Biochemist: The target is a DUF600 family protein from Paenibacillus anaericanus: MNKLFNSKELIQENLNKIINNYNSEIAGNVEAKITSFSWNGMLNDFLLEFTIGNTKLTFRVNSELCKEKGYNFNDMNVIDQFEKEIHYLKRAYYRGIYSKDYLPFVTW

The starting nanobody, numbered sequentially along its chain, is: QVQLVETGGGLVQPGGSLRLSCTASGFTISNKIMTWYRQAPGKQRELVAVITSLGYFTNYTDSVRGRFTISRDNTKNMVYLQMNSLKPEDTAVYYCNVLGSDSWGQGTQVTVSS

Here is the predicted structure of the unmutated complex.
């Protein structure tokens, strides 16, 4: 599960695939871009900064948040969670309304 | 009753193709990371493929990369494994599962032989 995500490069590659999928389905000028990414395996701290259009957003997962929210932090769970939150942001793009209930790890 | 049922296995010649299906009942897979594992005789069960809850990302063990494709249809509560360019070493019982679950179905036998 194993060794798929045991490095920063592999995690970033998977996150890029998700962002590229978001962009391939969006019409207009609301492009999503990853602007920075950091992962600290010693602290179980994962931080990704990204933009949607001109809006700056942060996706952050760490051990304290995972314990508080009932998540088990591992590479695949982080990737799956980012996928869910990006998908929600894509759907909310047309509504202009965002609910924090669907964005437990994204802030702006 | 929570259940995963694998189908689509069979006997095929090297270079052939099979498509495996996994039907979930008693729960919904739409928020679950789904996997395919396989177990050859005398070996431990090994991860083959994984797919995220919405299916935007997939990954594979090296021995099947480029030949196998995992996919899902959340509206039908199903997961699939398209297996192309099959080799004798792909012979195994194949199982789908929710990532991290110890509950296994019966599996479906894939036999690749001349």
């Amino acid at each position: 599960m194993n060794k798929l995500f045991n490095s920063k490069e592999l995690i970033q590659e998977n996150l890029n695939k998700i962002i590229n999928n978001y962009n391939s389905e969006i019409a207009g000028n609301v492009e999503a871009k990853i602007t920075s990414f950091s992962w600290n395996g010693m602290l179980n701290d994962f931080l990704l900064e990204f933009t949607i259009g001109n809006t700056k957003l942060t996706f952050r997962v760490n051990s304290e948040l995972c314990k508080e929210k009932g998540y088990n932090f591992n590479d695949m769970n982080v990737i799956d969670q980012f996928e869910k939150e990006i998908h929600y942001l894509k759907r909310a793009y047309y509504r202009g309304i965002y609910s924090k209930d669907y964005l437990p790890f994204v802030t702006w | 009753q929570v259940q995963l049922v694998e189908t689509g296995g069979g006997l095929v010649q090297p270079g052939g193709s099979l498509r495996l299906s996994c039907t979930a009942s008693g729960f919904t897979i739409s928020n679950k990371i789904m996997t395919w594992y396989r177990q050859a005789p005398g070996k431990q069960r090994e991860l083959v493929a994984v797919i995220t809850s919405l299916g935007y990302f997939t990954n594979y063990t090296d021995s099947v990369r480029g030949r196998f494709t995992i996919s899902r249809d959340n509206t039908k509560n199903m997961v699939y494994l398209q297996m192309n360019s099959l080799k004798p070493e792909d012979t195994a019982v194949y199982y789908c599962n929710v990532l991290g679950s110890d509950s296994w179905g019966q599996g479906t036998q894939v036999t690749v032989s001349s």

Structural biologist: Every structure and binding outcome here comes from computation, not measurement.

Biochemist: The first round changes the nanobody's CDR2: glycine 55 to alanine, tyrosine 56 to phenylalanine and phenylalanine 57 to tyrosine. What happens?

Structural biologist: It is predicted to bind far worse, with no reliable pose. Originally, Tyr56 hydrogen-bonds to target Glu25, and Phe57 rests against target Phe5, Asn14 and Met76. Moving a hydroxyl between these rings may upset both sites.

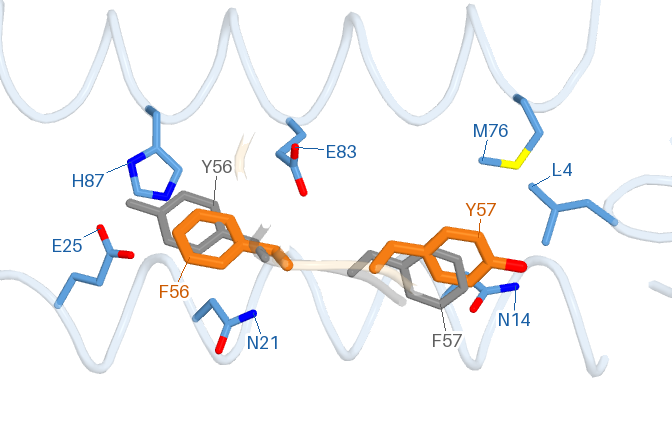
Tyrosine 56 to phenylalanine and phenylalanine 57 to tyrosine, with old side chains gray, new ones orange, and target residues including Asn14, Glu25 and Met76 blue. In every panel, a dashed line is a polar contact in that particular model; the description keeps to bonds found in a majority of the models.

Biochemist: Next, asparagine 31 to glutamine in CDR1, leucine 54 to asparagine and glycine 55 to threonine?

Structural biologist: Predicted binding is much worse, and the placement uncertain. The incumbent's Asn31 backbone bonds to target Lys84, while Leu54 covers target Glu83 and His87, a surface that polar asparagine may fit poorly.

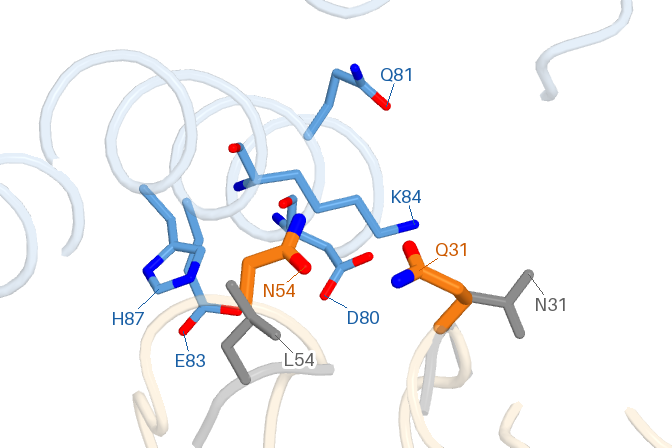
Leucine 54 to asparagine and asparagine 31 to glutamine, near target Glu83, Lys84 and His87.

Biochemist: And valine 50 to methionine, tyrosine 56 to isoleucine and, in CDR3, leucine 99 to isoleucine?

Structural biologist: That is predicted to bind far worse, without a dependable pose. Val50 and Leu99 both touch target Met76, so reshaping them together may spoil that hydrophobic fit, but no single substitution can be blamed.

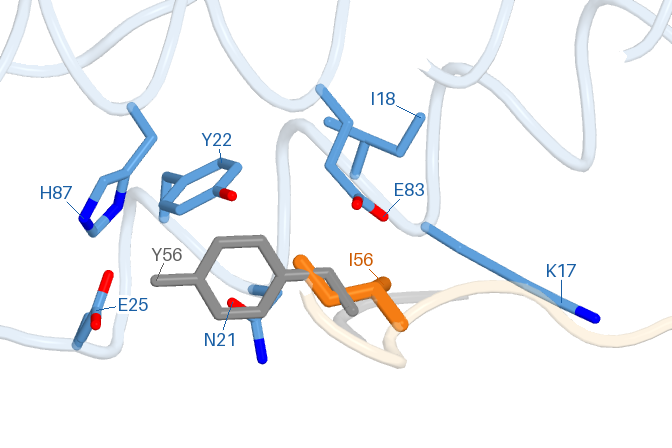
Tyrosine 56 to isoleucine, near target Asn21, Glu25 and Glu83.

Biochemist: What about threonine 52 to isoleucine, glycine 55 to leucine and leucine 99 to methionine?

Structural biologist: The nanobody is predicted to bind worse, and in a different pose. Thr52 hydrogen-bonds to target Glu83, which isoleucine's side chain cannot do. Ile52 instead meets target Leu57 and Leu89, Leu55 meets target Lys69, and Met99 meets target Val106.

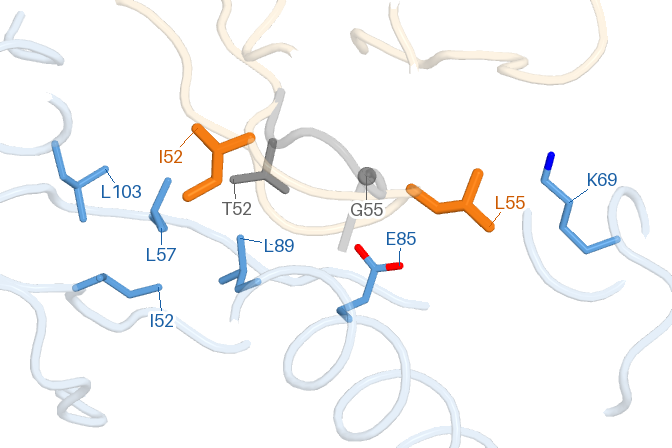
Threonine 52 to isoleucine and glycine 55 to leucine, with target Leu57, Lys69 and Leu89.

Biochemist: Serine 53 to leucine, tyrosine 56 to aspartate and leucine 99 to asparagine?

Structural biologist: Far worse binding is predicted, with no settled pose. Leucine cannot reproduce Ser53's side-chain bond to target Asp80, and Asp56 would bring negative charge toward target Glu25 and Glu83.

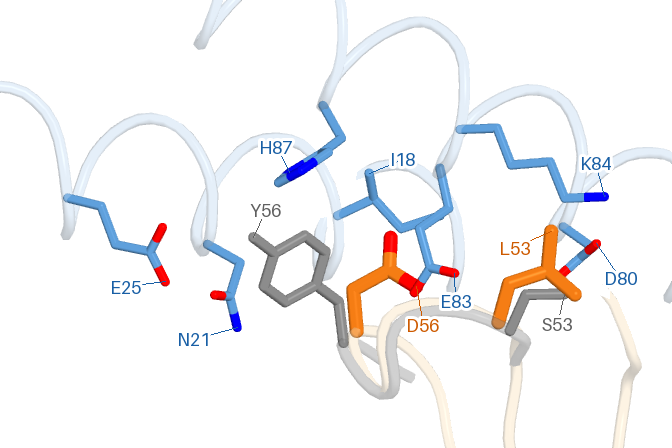
Tyrosine 56 to aspartate and serine 53 to leucine, near target Glu25, Asp80 and Glu83.

Biochemist: How do isoleucine 33 to leucine, tyrosine 56 to phenylalanine and threonine 58 to serine fare?

Structural biologist: They are predicted to bind much worse. In CDR1, Leu33 keeps the contacts with target Met76 and Asp80 and adds Asn77, while position 58 makes no lasting contact either way. Phe56's lost hydrogen bond to target Glu25 is a plausible cause.

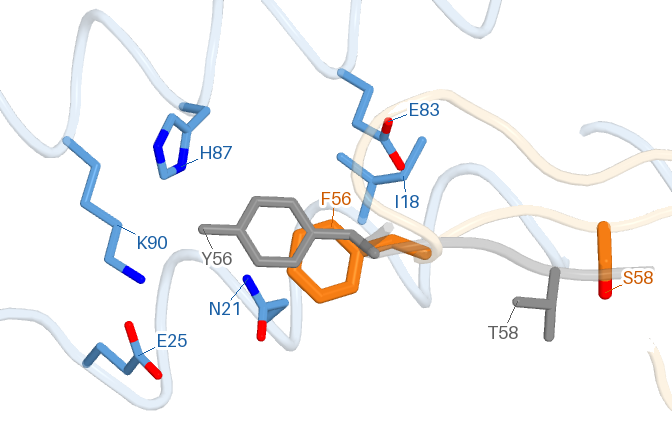
Tyrosine 56 to phenylalanine and threonine 58 to serine, with target Asn21, Glu25 and Glu83.

Biochemist: Serine 53 to glycine with leucine 99 to methionine?

Structural biologist: This pair is predicted to bind better and becomes the incumbent. Gly53 gives up the side-chain bond but keeps backbone bonds to target Asp80 and Glu83. Met99 stays on target Met76, leaving Met1. Phe57 gains target Phe82 and Glu83 as Tyr56 leaves target Asn21, so the loop may be settling differently.

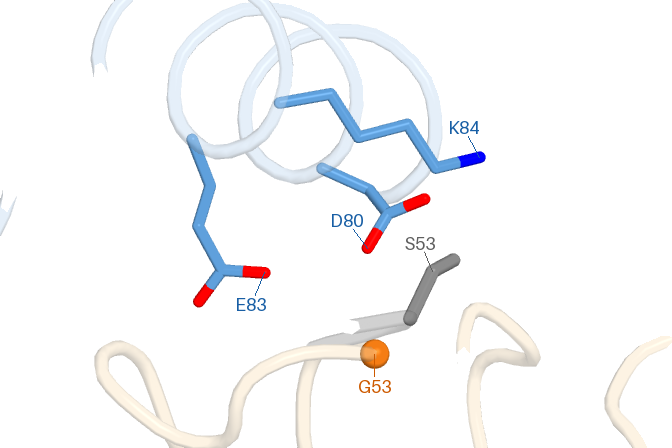
Serine 53 to glycine, beside target Asp80, Glu83 and Lys84.

Biochemist: From there, phenylalanine 57 to tyrosine and methionine 99 to serine?

Structural biologist: Predicted binding is far worse, and no pose is convincing. Phe57 lies among target Leu4, Ile11, Ile79 and Phe82, greasy surroundings that may disfavor a hydroxyl. Serine also offers little to cover target Met76.

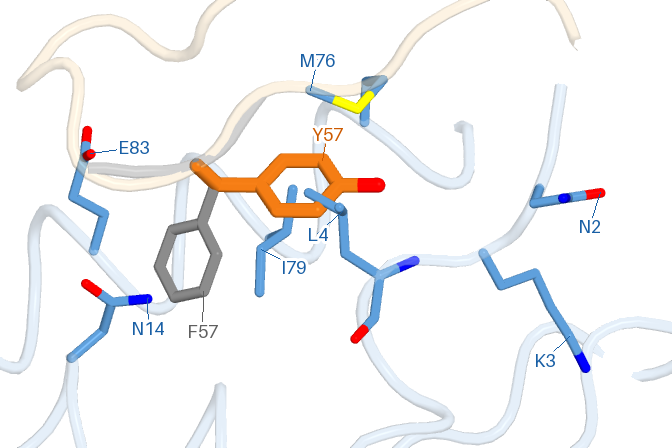
Phenylalanine 57 to tyrosine, near target Leu4, Asn14 and Ile79.

Biochemist: Isoleucine 33 to tyrosine and leucine 54 to tyrosine?

Structural biologist: The variant is predicted to bind much worse and has no reliable placement. Ile33 fits against target Met76, Asn77 and Asp80, and Leu54 against target Glu83 and His87. Two rings may crowd those helical surfaces.

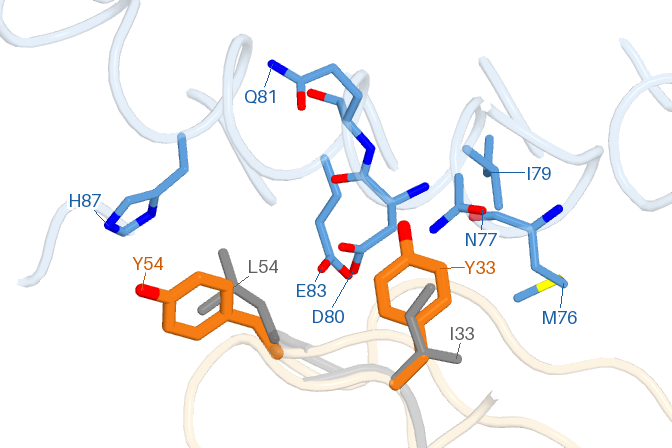
Isoleucine 33 to tyrosine and leucine 54 to tyrosine, near target Met76, Asp80 and His87.

Biochemist: Now asparagine 31 to aspartate, phenylalanine 57 to isoleucine and methionine 99 to tyrosine?

Structural biologist: Better binding is predicted, and all three carry forward. Asp31 makes a backbone bond to target Lys84, whose charge may also suit it. Ile57 trades target Ile11, Phe82 and Glu83 for Lys17 and Ile18, while Tyr99 still covers target Met76. Tyr56 regains target Asn21 and Glu25, though Gly53 and Gly55 lose backbone bonds to target Glu83. The credit cannot be divided.

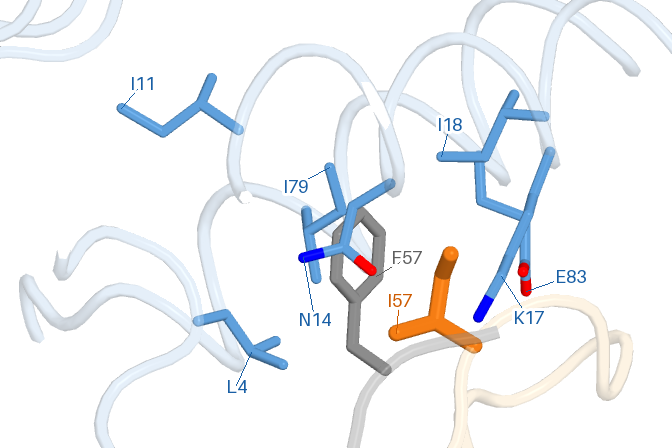
Phenylalanine 57 to isoleucine, among target Leu4, Lys17, Ile18 and Ile79.

Biochemist: Tyrosine 56 to phenylalanine and tyrosine 99 to phenylalanine?

Structural biologist: Removing both hydroxyls gives a design predicted to bind far worse. Phe99 keeps target Met76, but Phe56 loses the bond to target Glu25 and the packing on Ile18 and His87. Nanobody Leu47 and Val50 also slip off target Met1.

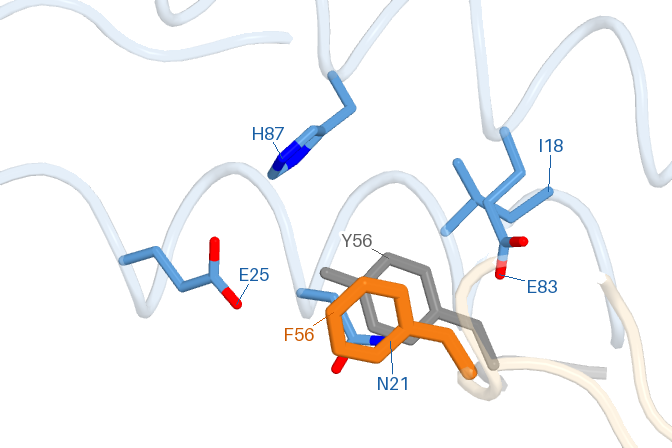
Tyrosine 56 to phenylalanine, near target Ile18, Glu25 and His87.

Biochemist: Isoleucine 51 to tryptophan and tyrosine 56 to asparagine?

Structural biologist: They are predicted to bind much worse, with the pose unresolved. Ile51 only grazes target Met76, so tryptophan might disturb the nanobody itself. Asparagine probably cannot replace Tyr56's packing on target Ile18 and Asn21.

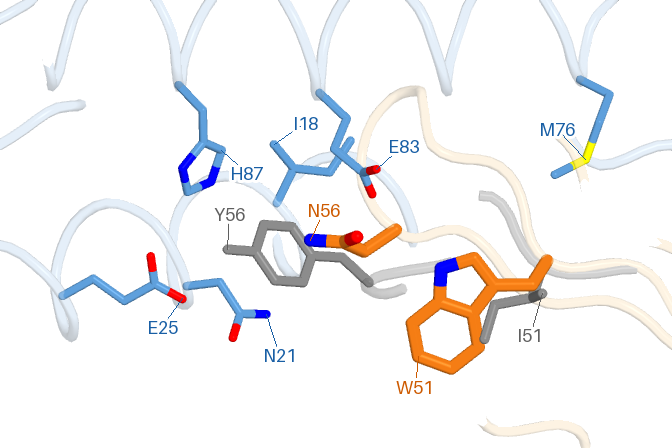
Tyrosine 56 to asparagine and isoleucine 51 to tryptophan, with target Ile18, Asn21 and Met76.

Biochemist: What of isoleucine 33 to proline, isoleucine 51 to leucine and glycine 53 to leucine?

Structural biologist: Binding is predicted to be far worse, with no trustworthy pose. Proline may distort the backbone near target Met76, and leucine may crowd the spot where Gly53's backbone bonds to target Asp80.

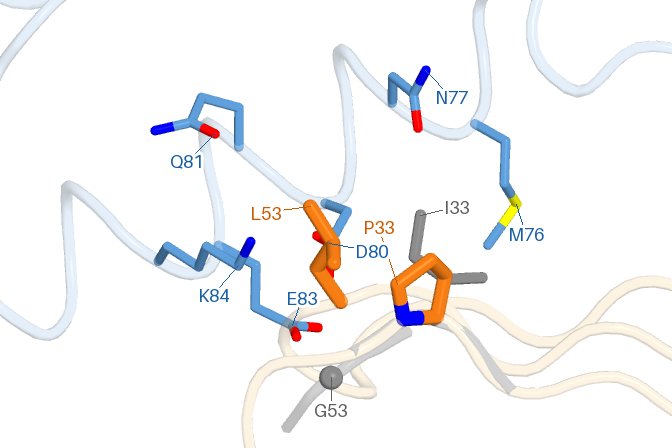
Isoleucine 33 to proline and glycine 53 to leucine, near target Met76 and Asp80.

Biochemist: Glycine 55 to arginine and tyrosine 56 to arginine?

Structural biologist: This is predicted to bind much worse and finds no dependable pose, despite the acidic target residues nearby. Gly55 scarcely contacts target Glu83, but may permit a turn that other residues strain. Tyr56's ring packing goes too.

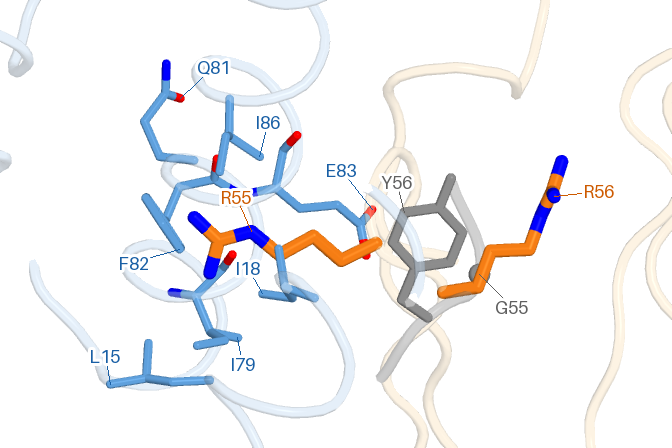
Tyrosine 56 to arginine and glycine 55 to arginine, with target Ile18, Phe82 and Glu83.

Biochemist: Valine 50 to proline, glycine 55 to phenylalanine and asparagine 59 to tyrosine?

Structural biologist: The prediction is far worse binding, without a clear pose. Val50 and Asn59 both touch target Met1, and Asn59 bonds to the backbone of target Asn2. These substitutions may loosen that hold on the N-terminus.

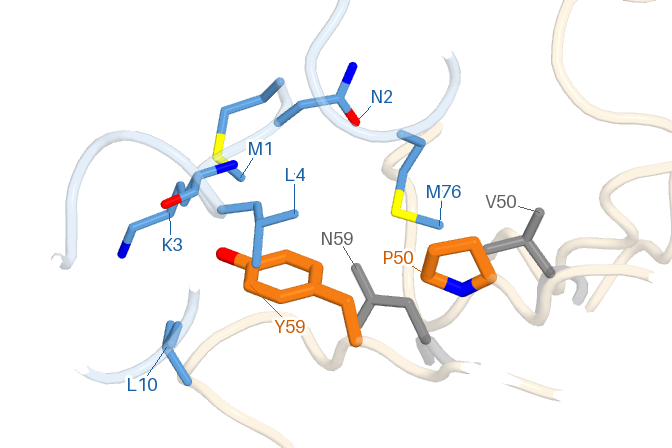
Asparagine 59 to tyrosine and valine 50 to proline, near target Met1, Asn2 and Leu4.

Biochemist: Tyrosine 56 to phenylalanine with threonine 58 to serine?

Structural biologist: Together they are predicted to bind much worse. Thr58 merely brushes target Leu4, and serine makes no steady contact. Phe56 retains target Asn21, Glu83 and His87 but loses Ile18 and the Glu25 bond, suggesting that a ring here needs its hydroxyl.

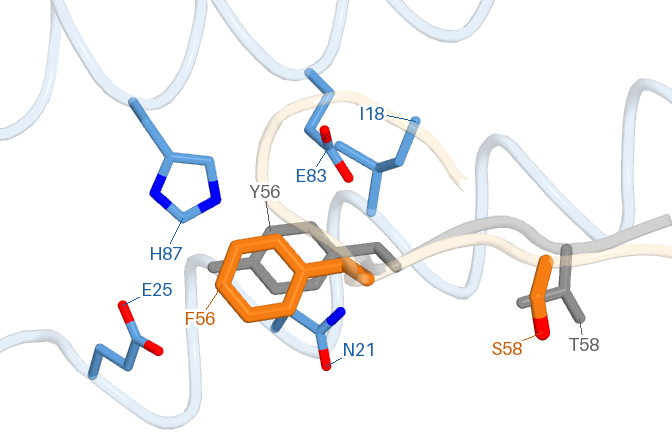
Tyrosine 56 to phenylalanine and threonine 58 to serine, with target Ile18, Glu25 and His87.

Biochemist: Glycine 53 to serine and tyrosine 56 to isoleucine?

Structural biologist: This design is predicted to bind better and takes over as incumbent. Ser53 restores its side-chain bond to target Asp80 and its backbone bond to Glu83, and touches Lys84. Ile56 packs against target Lys17, Ile18, Asn21 and Glu83 without bonding to Glu25, so that bond is dispensable here. Ile56 also appeared in round three among different substitutions, so context seems to matter.

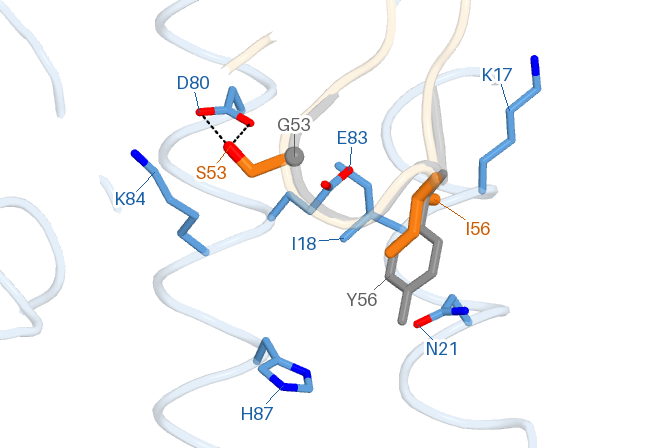
Tyrosine 56 to isoleucine and glycine 53 to serine, near target Lys17, Ile18 and Asp80.

Biochemist: Isoleucine 33 to phenylalanine and isoleucine 57 to phenylalanine?

Structural biologist: Far worse binding is predicted, with an uncertain pose. Ile57 nestles against target Leu4, Asn14, Lys17 and Ile18, but earlier incumbents accommodated phenylalanine there. Crowding at position 33, against target Met76 and Asp80, may be likelier.

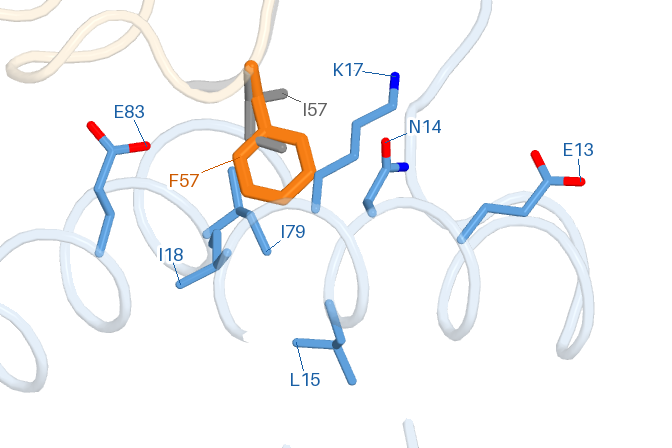
Isoleucine 57 to phenylalanine, near target Asn14, Lys17 and Ile18.

Biochemist: Isoleucine 33 to serine and isoleucine 56 to threonine?

Structural biologist: The pair is predicted to bind much worse, despite new hydrogen bonds from Ser33 to target Asp80 and Thr56 to target Glu83. Ser33 no longer covers target Met76, and Thr56 stops packing on target Asn21 and Glu83. The polar gains apparently do not repay the lost packing.

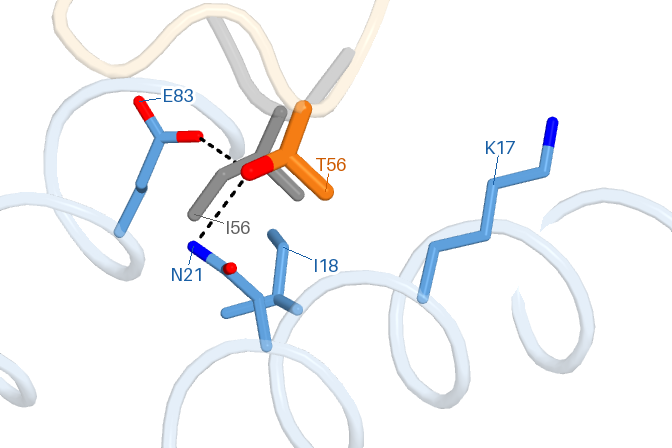
Isoleucine 56 to threonine, beside target Lys17, Ile18, Asn21 and Glu83.

Biochemist: Which design is best overall?

Structural biologist: Round seventeen's, which is predicted to bind far better than the start, with a confidently modelled interface. It carries Asp31, Ile56, Ile57 and Tyr99, with Ser53 restored: QVQLVETGGGLVQPGGSLRLSCTASGFTISDKIMTWYRQAPGKQRELVAVITSLGIITNYTDSVRGRFTISRDNTKNMVYLQMNSLKPEDTAVYYCNVYGSDSWGQGTQVTVSS

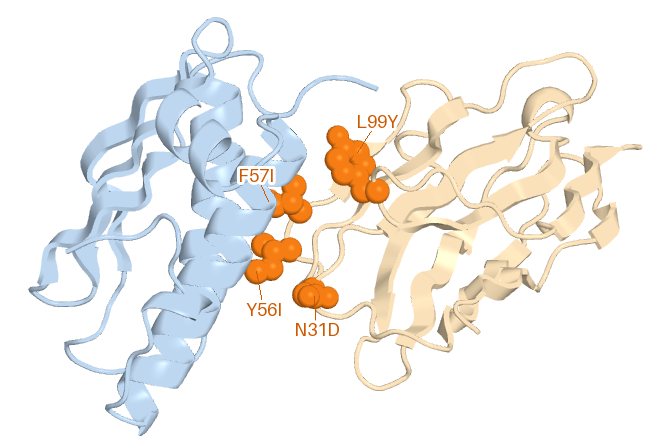
The final complex, with the target pale blue, the nanobody pale orange and side chains differing from the start as orange spheres.

Biochemist: So what does this target want from a binder?

Structural biologist: The predictions favor nanobody Thr52, a small residue at 53 and the Leu54 backbone hydrogen-bonding to the target's Asp80 and Glu83 patch, with Asp31's backbone reaching target Lys84. They favor hydrophobic cover for target Met76 from Ile33, Val50 and Tyr99, and isoleucines at 56 and 57 against target Lys17 and Ile18. Nanobody Leu47, Asn59 and Asp62 hold the target's N-terminus.

They disfavor replacing the nanobody's Ile33 or Gly55, bulk at 53, tyrosine at 57, and phenylalanine, charged or small polar residues at 56. Every round combines substitutions, so each of these preferences is an inference.